Scientist: This site poses a mixed chemical problem. Oily strand residues sit close to arginines, a lysine and acidic side chains, so a binder has to bury grease in one place and pair charges in another. The target is a DUF4431 domain-containing protein from Acetobacteraceae, and the binder is a 70-residue minibinder.
Target sequence: MNTYTSGILAVILGVVPVSSLNAREFLSYEPSTVSVHGSIQRVPCIASEGQRMAPECKVLRLEINSPVDIGGGSQIDTPVTNQKYFDIVLVQKSMVAGSTGPEARVALSDLVGKPVTAVGSLTYAPTRGTTKVRFVVKDIEEVIGK
Starting binder: MLKLTAILDIPDEHMPIAVEVEILEFTEDGYIIFRWEGKIYEMKLGTIEEFPVTYNGKDALLEVKGYIPQ

Predicted starting complex, target first:
């Protein structure tokens, strides 16, 4: 018997969840720029056909605070739902995440496990990595005290 | 010059890199001919393909989406 579940169901029916405007957020694929809140985690690399993995291979992945739905891309950019993780991608022309000032610079590895705000674009790149949608970083900064 | 953004996945690196590849030609039978780091590649339009490549003396994989944004 699970009467507590029944009581919870009644509360759910009774409006306690603030769900009327809290539907899962929708984000657009590139070229849109998006801003998300989350944290960076370090996870093992995923081997693919023909690829040799170093034993210590790790990649950085963004875990956002709430899952999102993603769409609005080209016809080969498959819409996805309920996404909470994005493999992080840097841009070759710059190995530096964006900055709030001329001298500020944030190394991504130093942000692992800290709350961050990340600005960038979402790209559908499904053949590799731990996620089908990757976050191409323009700027990422630690959230301090709020 | 027309370019596509591709994802370069390098083993032993914990960070993939977004790179640009140069489009040389769209063929009439639906292929894209592109160049990256001095080498020429072919892929079918409307597909996503991986190409084994060499980057800084290391084996890597280049993931390319064969779609030109309208």
């Amino acid at each position: 018997m699970n009467t507590y579940t029944s009581g919870i169901l009644a509360v759910i029916l009774g409006v306690v969840p603030v769900s009327s405007l809290n539907a899962r957020e929708f984000l657009s694929y590139e070229p849109s720029t998006v801003s998300v809140h989350g944290s960076i985690q370090r996870v093992p690399c995923i081997a693919s056909e023909g690829q040799r993995m170093a034993p210590e291979c790790k990649v950085l992945r963004l875990e956002i605070n709430s899952p999102v739905d993603i769409g609005g891309g080209s016809q080969i950019d498959t819409p996805v739902t309920n996404q909470k993780y994005f493999d992080i991608v840097l841009v070759q022309k710059s190995m530096v995440a964006g900055s709030t000032g001329p001298e500020a610079r944030v190394a991504l590895s130093d942000l692992v496990g800290k709350p961050v705000t990340a600005v960038g674009s979402l790209t559908y790149a499904p053949t590799r990595g731990t996620t089908k949608v990757r976050f191409v970083v323009k700027d990422i900064e630690e959230v301090i005290g709020k | 010059m027309l370019k596509l953004t591709a994802i370069l996945d390098i083993p032993d690196e914990h960070m993939p890199i977004a790179v640009e590849v140069e489009i040389l030609e769209f063929t009439e039978d639906g292929y894209i001919i592109f160049r990256w780091e001095g080498k020429i590649y072919e892929m079918k339009l409307g597909t996503i393909e991986e190409f084994p490549v060499t980057y800084n003396g290391k084996d890597a994989l280049l993931e390319v989406k064969g779609y030109i944004p309208q």

Colleague: Structures and outcomes alike are computed, not measured: modelling alone judges whether a mutation helps, hurts or leaves binding as it was. In the starting model, binder Met15 sits among the target's Leu60, Ile88, Leu90 and Leu108. Binder Ala18 pairs backbone to backbone with target Leu90 and Gln92. Around them, binder Asp9, Glu50 and Glu63 face target arginines, while binder Lys65 faces target Glu30 and Asp77.

Scientist: Trial 1 changes two residues on strand 6 of the starting design. How does L61A/E63R alter the way the binder recognises the target?

Colleague: Recognition is predicted to worsen, so the starting design stays the best. Leu61 lies against target Arg128. Glu63 touches Ala125 and Thr127, hydrogen-bonds to Thr127 and forms a salt bridge with Arg134. The new model is too uncertain to read replacement contacts from, but an arginine at 63 would plausibly repel Arg134.

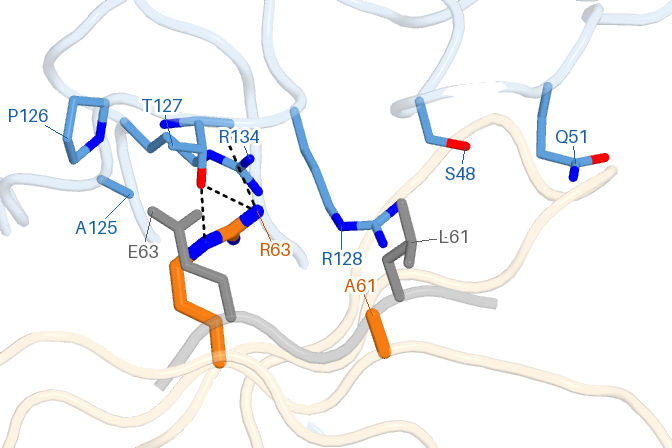
Close-up of L61A/E63R near target Ala125, Thr127, Arg128 and Arg134, with the old side chains gray, the new ones orange and the target's residues blue. The close-ups each come from a single predicted structure, whose polar contacts are dashed; the text follows the consensus of the predictions, so the two can differ.

Scientist: Trial 2 also starts from that design, pairing loop residue 37 with strand residue 63. Is the E37H/E63H variant worth synthesizing if my goal is tighter predicted binding?

Colleague: No, it is predicted to bind far worse, and the best design is unchanged. Glu37 only grazes target Gln92, whereas Glu63 has the Thr127 and Arg134 contacts just described. Again the new placement is unreliable. Histidine lacks glutamate's firm negative charge, which may matter beside Arg134, but the two mutations can't be separated.

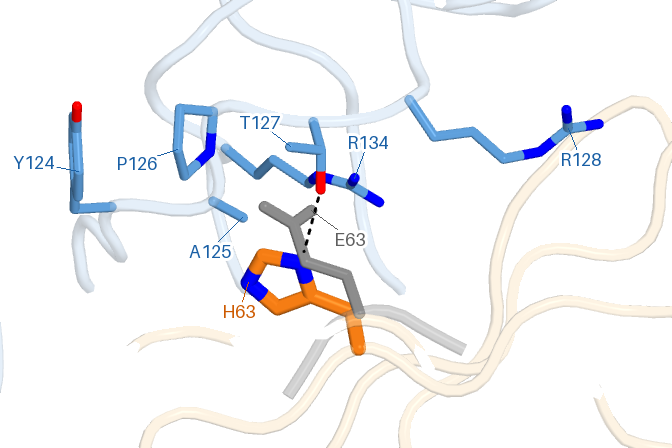
Close-up of E63H near target Ala125, Thr127, Arg128 and Arg134.

Scientist: Trial 3 takes the starting design and changes loop residue 14 and strand residue 54. Does H14E/T54K weaken or strengthen predicted binding to the target?

Colleague: It strengthens it, by prediction, and this becomes the best design so far. His14 rests on target Lys58. Glu14 instead forms a salt bridge with target Arg42, touches Leu60, pairs with it through the backbone and hydrogen-bonds to Ser109. Opposite charges meeting at Arg42 is a likely reason. Residue 54 has no lasting target contact before or after.

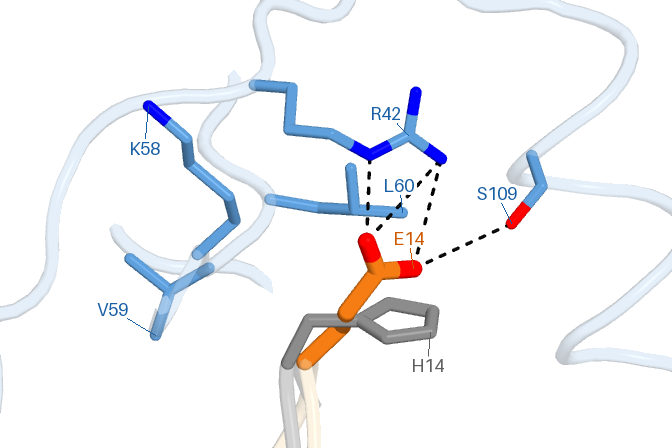
Close-up of H14E near target Arg42, Lys58, Leu60 and Ser109.

Scientist: Trial 4 builds on that Glu14 design. How does E14S/M15F/E63V alter the way the binder recognises the target?

Colleague: Recognition is expected to worsen, so the Glu14 design stays. Ser14 loses Arg42 and Leu60, gaining only a hydrogen bond to target Arg105. Phe15 keeps Leu60, Leu90 and Arg105 but leaves Ile88 and Leu108, and its backbone hydrogen bond to Arg105 goes. Val63 merely brushes Thr127. Losing two charge pairs probably hurts, though no single mutation can be blamed.

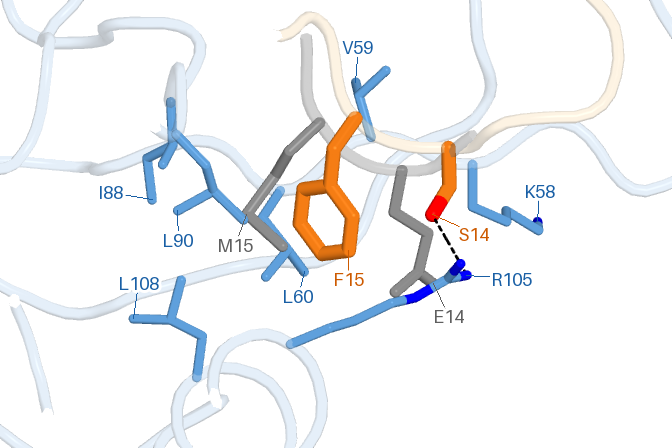
Close-up of E14S/M15F near target Leu60, Ile88, Leu90, Arg105 and Leu108.

Scientist: Trial 5 returns to the best design so far and pairs loop residue 15 with strand 2 residue 18. Is the M15F/A18E variant worth synthesizing if my goal is tighter predicted binding?

Colleague: No, it is predicted to bind worse, and the best design stands. Phe15 again loses Ile88 and Leu108. Glu18 keeps the backbone pairing with target Leu90 and Gln92 but trades Val91 for Val136 and comes close to target Glu30. Repulsion between those like charges may contribute.

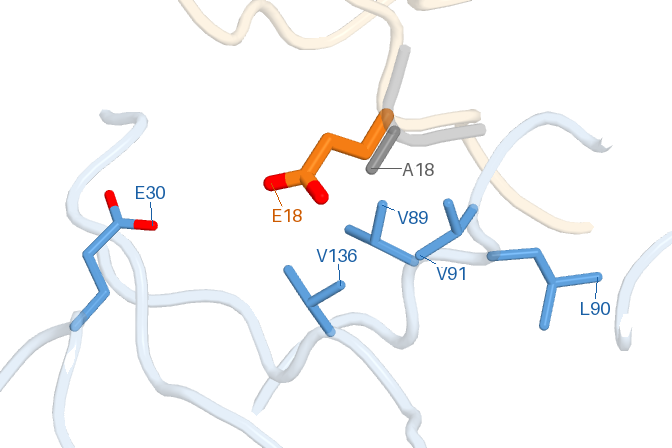
Close-up of A18E near target Glu30, Leu90, Val91 and Val136.

Scientist: Trial 6 puts larger side chains at loop residue 14 and strand 5 residue 46 of the best design. Does E14F/G46V weaken or strengthen predicted binding to the target?

Colleague: It weakens it, according to the model, so nothing carries forward. Phe14 finds no lasting target contact, forfeiting everything Glu14 had. Val46 does better than Gly46, resting on target Gln75 and Ile76. An uncharged ring can't replace the salt bridge to Arg42, which is a plausible cause.

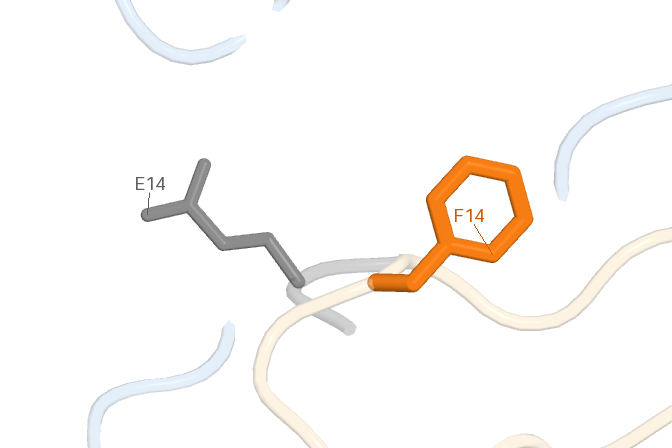
Close-up of E14F, with the old binder laid onto the new pose and no target residue close enough to be drawn.

Scientist: Trial 7 trims two oily strand residues of the same best design. How does I7V/L61V alter the way the binder recognises the target?

Colleague: Recognition is predicted to be about unchanged, so the best design stays. Val7 sits against target Val89 and Arg134, which Ile7 only grazed, and Val61 still covers Arg128. Nearby, binder Asp9 switches its salt bridge from Arg134 to Arg128. The substitutions are conservative, and the contact gains and losses roughly offset.

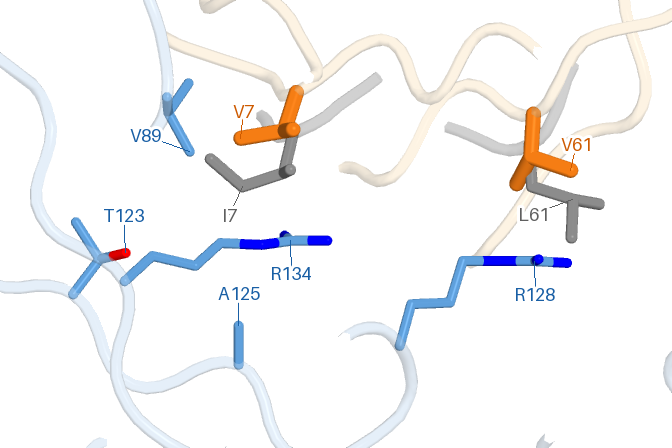
Close-up of I7V/L61V near target Val89, Thr123, Arg128 and Arg134.

Scientist: Trial 8 changes residues 15, 46 and 63 of the best design. Is the M15V/G46N/E63L variant worth synthesizing if my goal is tighter predicted binding?

Colleague: Yes, likely worth it: it is predicted to be far better and becomes the best design so far. Val15 keeps target Leu60, Ile88, Leu90 and Leu108, adds Val89 and retains the backbone hydrogen bond to Arg105. Asn46 touches and hydrogen-bonds to Gln75. Leu63 gives up its polar links to Thr127 and Arg134, keeping only Ala125. A compact aliphatic side chain plausibly suits the pocket around 15, but the three mutations share the credit.

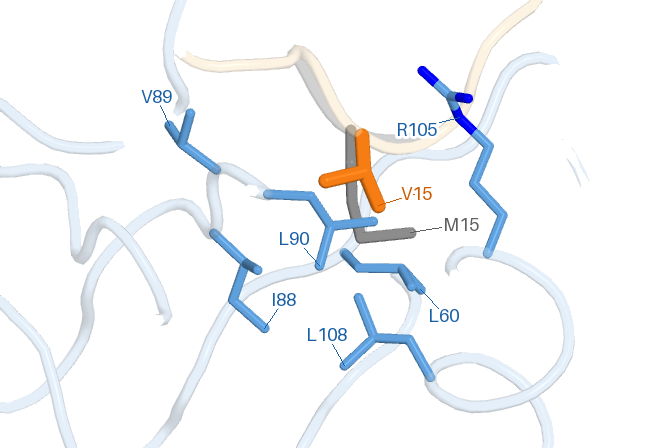
Close-up of M15V near target Leu60, Ile88, Val89, Leu90 and Leu108.

Scientist: Trial 9 works on this new best, at strand residues 50 and 65. Does E50S/K65R weaken or strengthen predicted binding to the target?

Colleague: It weakens it, by prediction, and the best design holds. Glu50 has a salt bridge with target Arg128 and a hydrogen bond to Thr127; Ser50 has no lasting contact. Arg65 keeps the salt bridges to target Glu30 and Asp77 but loses the hydrogen bond to Thr123. The missing negative charge opposite Arg128 is the likelier problem.

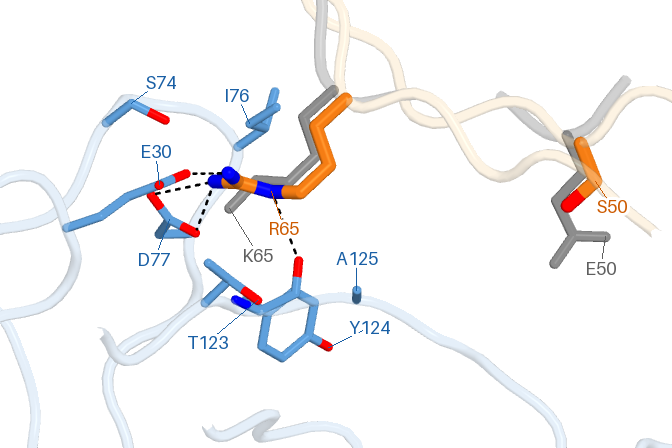
Close-up of E50S/K65R near target Glu30, Ile76, Asp77 and Thr123.

Scientist: Trial 10 uses the same best design. How does E14I/V19A alter the way the binder recognises the target?

Colleague: Recognition is expected to worsen by a wide margin, so neither mutation is kept. Ile14 still meets target Leu60 but loses the salt bridge to Arg42. Ala19 no longer reaches Gln92, and neighbouring Ala18 loses its backbone hydrogen bond there. Isoleucine has no charge to offer Arg42, which probably accounts for part of the drop.

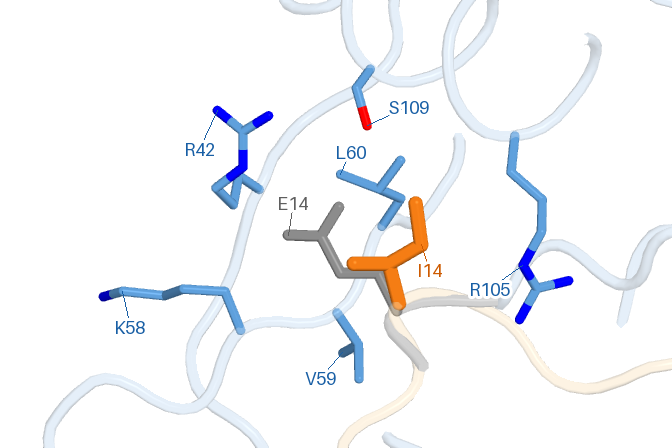
Close-up of E14I near target Arg42, Lys58, Leu60 and Arg105.

Scientist: Trial 11 changes strand residue 61 and loop residue 67 of the best design. Is the L61M/Y67L variant worth synthesizing if my goal is tighter predicted binding?

Colleague: Yes, likely worth it; predicted binding is better, and this is now the best design so far. Met61 covers target Arg128 just as Leu61 did. Leu67 sits against Ile76, as Tyr67 did, and also reaches Ser74. Leucine against isoleucine is a good oily match, though the two mutations aren't tested apart.

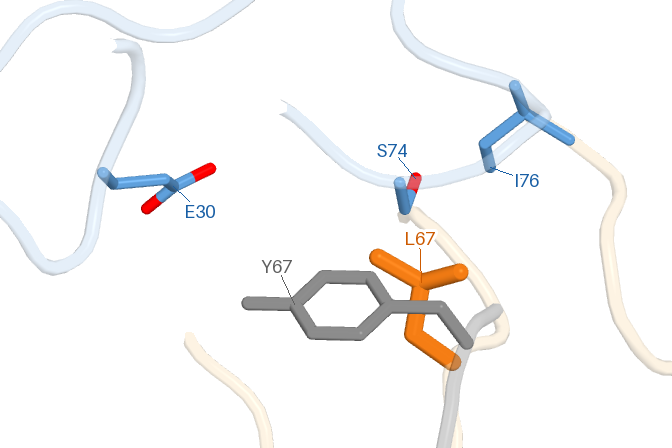
Close-up of Y67L near target Glu30, Ser74 and Ile76.

Scientist: Trial 12 enlarges residues on strands 1 and 2 of that design. Does T5Y/A18L weaken or strengthen predicted binding to the target?

Colleague: Neither, by prediction; it's about steady, and the best design remains. Tyr5 gains target Met95, where Thr5 touched nothing lasting. Leu18 keeps its backbone pairing and Val91, and adds Val136. The contacts don't explain why these extra oily touches bring no predicted gain.

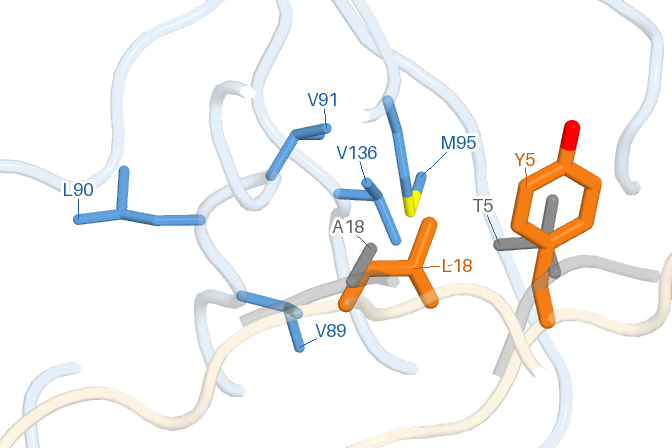
Close-up of T5Y/A18L near target Leu90, Val91, Met95 and Val136.

Scientist: Trial 13 changes residues 7, 14 and 46 of the best design. How does I7L/E14H/N46G alter the way the binder recognises the target?

Colleague: Recognition is predicted to worsen greatly, so the best design stays. His14 turns to target Lys58, losing Arg42 and Leu60. Gly46 only skims Ile76, where Asn46 rested on Gln75. Leu7 gains Val89, yet Asp9 loses its salt bridge to Arg134. Fewer charge pairs is a reasonable explanation, shared among three mutations.

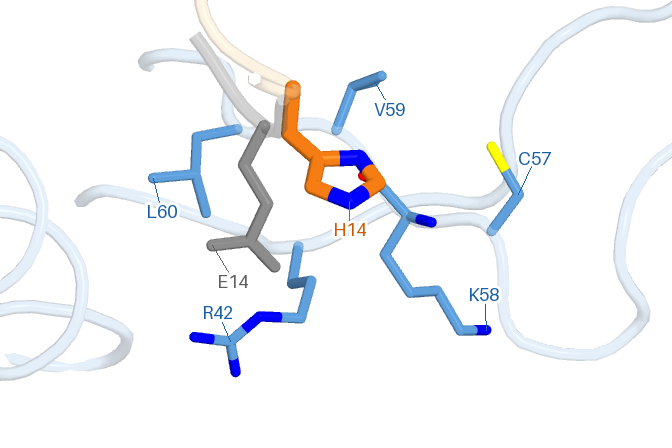
Close-up of E14H near target Arg42, Lys58 and Leu60.

Scientist: Trial 14 tests residues 14 and 61 on the best design. Is the E14F/M61L variant worth synthesizing if my goal is tighter predicted binding?

Colleague: No, it is predicted to bind far worse, and the best design is kept. Here Phe14 does hold target Leu60, by side chain and backbone, but not Arg42. Leu61 covers Arg128 much as Met61 did. The lost salt bridge is the clearest difference.

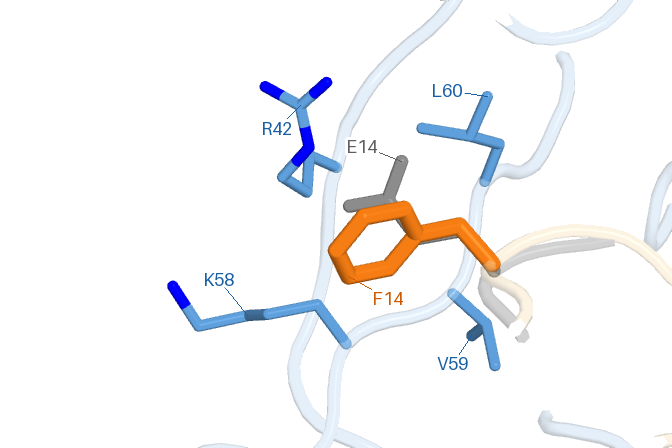
Close-up of E14F near target Arg42, Lys58 and Leu60.

Scientist: Trial 15 also starts from the best design. Does E14S/Y55W weaken or strengthen predicted binding to the target?

Colleague: It weakens it, by prediction, so the best design stands. Ser14 keeps only the backbone pairing with target Leu60. Tyr55 on strand 5 grazed Gln92, and Trp55 touches nothing lasting. Serine is probably too short, and is uncharged, to stand in for glutamate at Arg42.

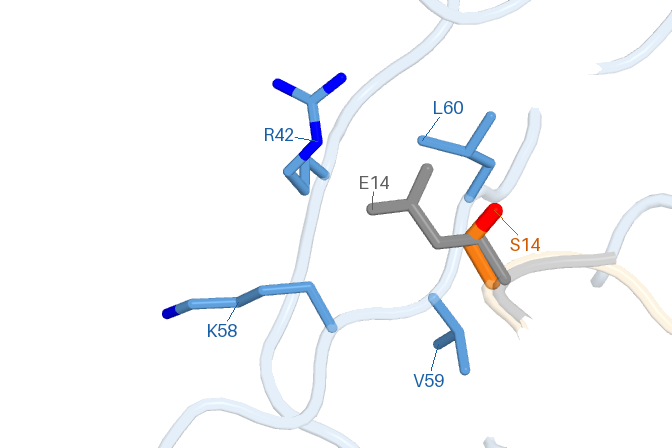
Close-up of E14S near target Arg42, Lys58 and Leu60.

Scientist: Trial 16 changes residues 14 and 46 of the best design. How does E14V/N46D alter the way the binder recognises the target?

Colleague: Recognition is expected to worsen, and the best design is unchanged. Val14 holds target Leu60 but not Arg42. Asp46 drops Gln75 and just skims Ile76, while Val15 loses Val89 and Leu108. The missing charge at 14 is again a plausible factor, not an isolated one.

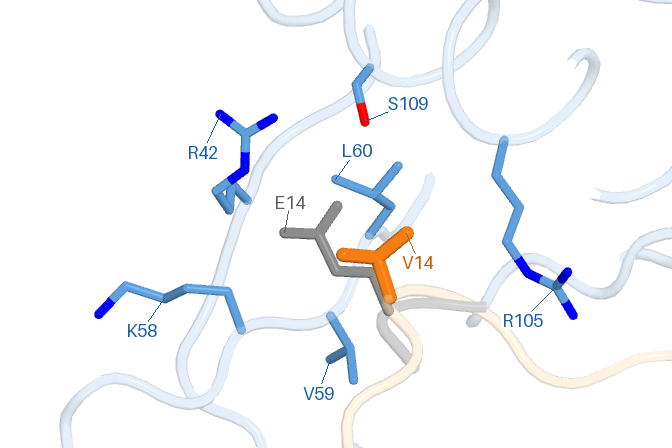
Close-up of E14V near target Arg42, Leu60, Arg105 and Ser109.

Scientist: Trial 17 turns to residues 15 and 19 of the best design. Is the V15E/V19I variant worth synthesizing if my goal is tighter predicted binding?

Colleague: No, it is predicted to bind far worse, so the best design stays. Glu15 gains a salt bridge with target Arg105 but leaves Leu60, Ile88, Val89 and Leu108. Neighbouring Glu14 loses Arg42, and Ile19 loses Gln92. Putting a charge among oily residues is likely costly.

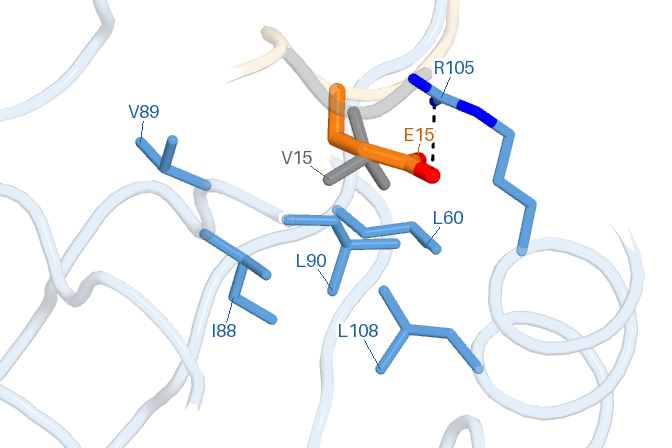
Close-up of V15E near target Leu60, Ile88, Leu90, Arg105 and Leu108.

Scientist: Trial 18 changes residues 14, 48 and 65 of the best design. Does E14L/I48L/K65R weaken or strengthen predicted binding to the target?

Colleague: It weakens it, by prediction, and the best design holds. Leu14 touches target Lys58 and Leu60 but not Arg42. Leu48 swaps Ile76 and Tyr124 for Pro126. Arg65 keeps its salt bridges but loses the hydrogen bond to Thr123. The lost charge pair at Arg42 may weigh most, though the trial can't show it.

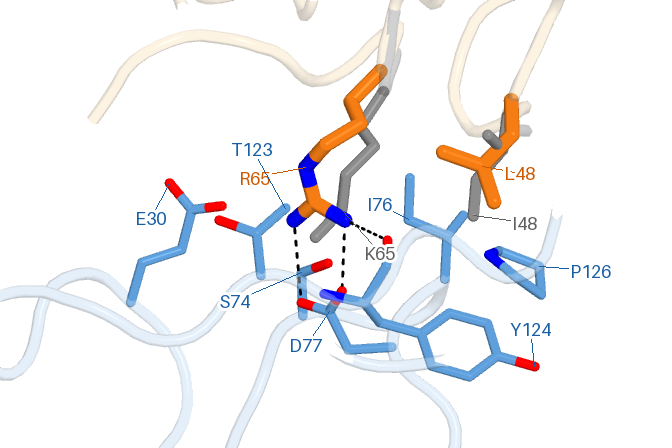
Close-up of I48L/K65R near target Glu30, Ile76, Asp77, Thr123 and Tyr124.

Scientist: Trial 19 puts small polar residues on strand 2 of the best design. How does I17T/A18S alter the way the binder recognises the target?

Colleague: Recognition is predicted to worsen, so the best design is kept. Thr17 gives up target Gln92 for a hydrogen bond to Arg105. Ser18 keeps Val91 and its backbone bond to Leu90 but loses the one to Gln92, and Val19 leaves Gln92 too. Weaker strand pairing is a plausible cause.

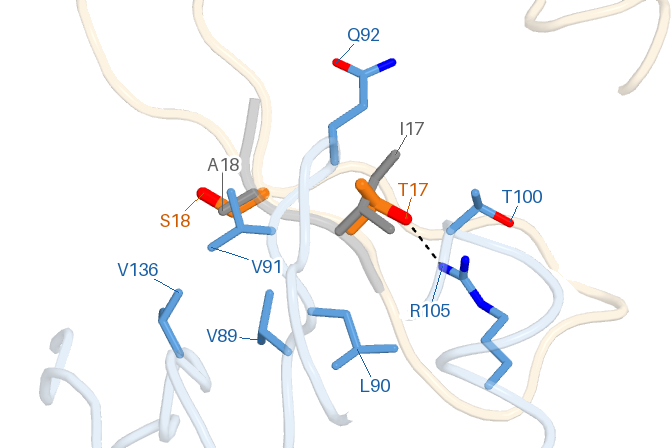
Close-up of I17T/A18S near target Leu90, Val91, Gln92 and Arg105.

Scientist: Which design finishes as the best?

Colleague: The one from trial 11, predicted to bind far better than the start. It carries H14E, M15V, G46N, T54K, L61M, E63L and Y67L.
Final binder: MLKLTAILDIPDEEVPIAVEVEILEFTEDGYIIFRWEGKIYEMKLNTIEEFPVKYNGKDAMLLVKGLIPQ

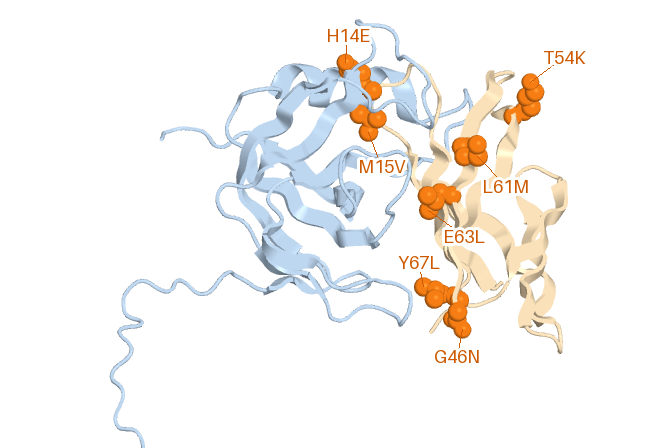
The whole final complex, with the target pale blue, the binder pale orange and the side chains that differ from the start as orange spheres.

Scientist: So what does this target want from a binder?

Colleague: The predictions favor a glutamate at 14, facing target Arg42. Serine, histidine, phenylalanine, isoleucine, valine and leucine there all appear in variants predicted to be weaker, though always alongside other mutations.

At 15, they favor a compact aliphatic side chain among target Leu60, Ile88, Val89, Leu90 and Leu108. Valine is in the best design, while phenylalanine and glutamate come with predicted losses.

On strand 2, keep the backbone pairing of residue 18 with target Leu90 and Gln92. Leucine is tolerated there; glutamate and serine appear in designs that rank worse.

At the charged edge, keep Glu50 opposite Arg128 and Lys65 opposite Glu30 and Asp77. Arginine at 65 preserves the charge, but both trials containing it are predicted to fare worse.

Asn46 against Gln75 and Leu67 against Ile76 look favorable, without being isolated. Position 61 accepts several oily side chains over Arg128. Position 63 is less settled: leucine belongs to a combination predicted to be much better, while arginine, histidine and valine sit in poorer ones.

Above all, the predictions favor keeping Arg42 paired and keeping charge out of the oily pocket. Whether any of these designs really binds is still unknown.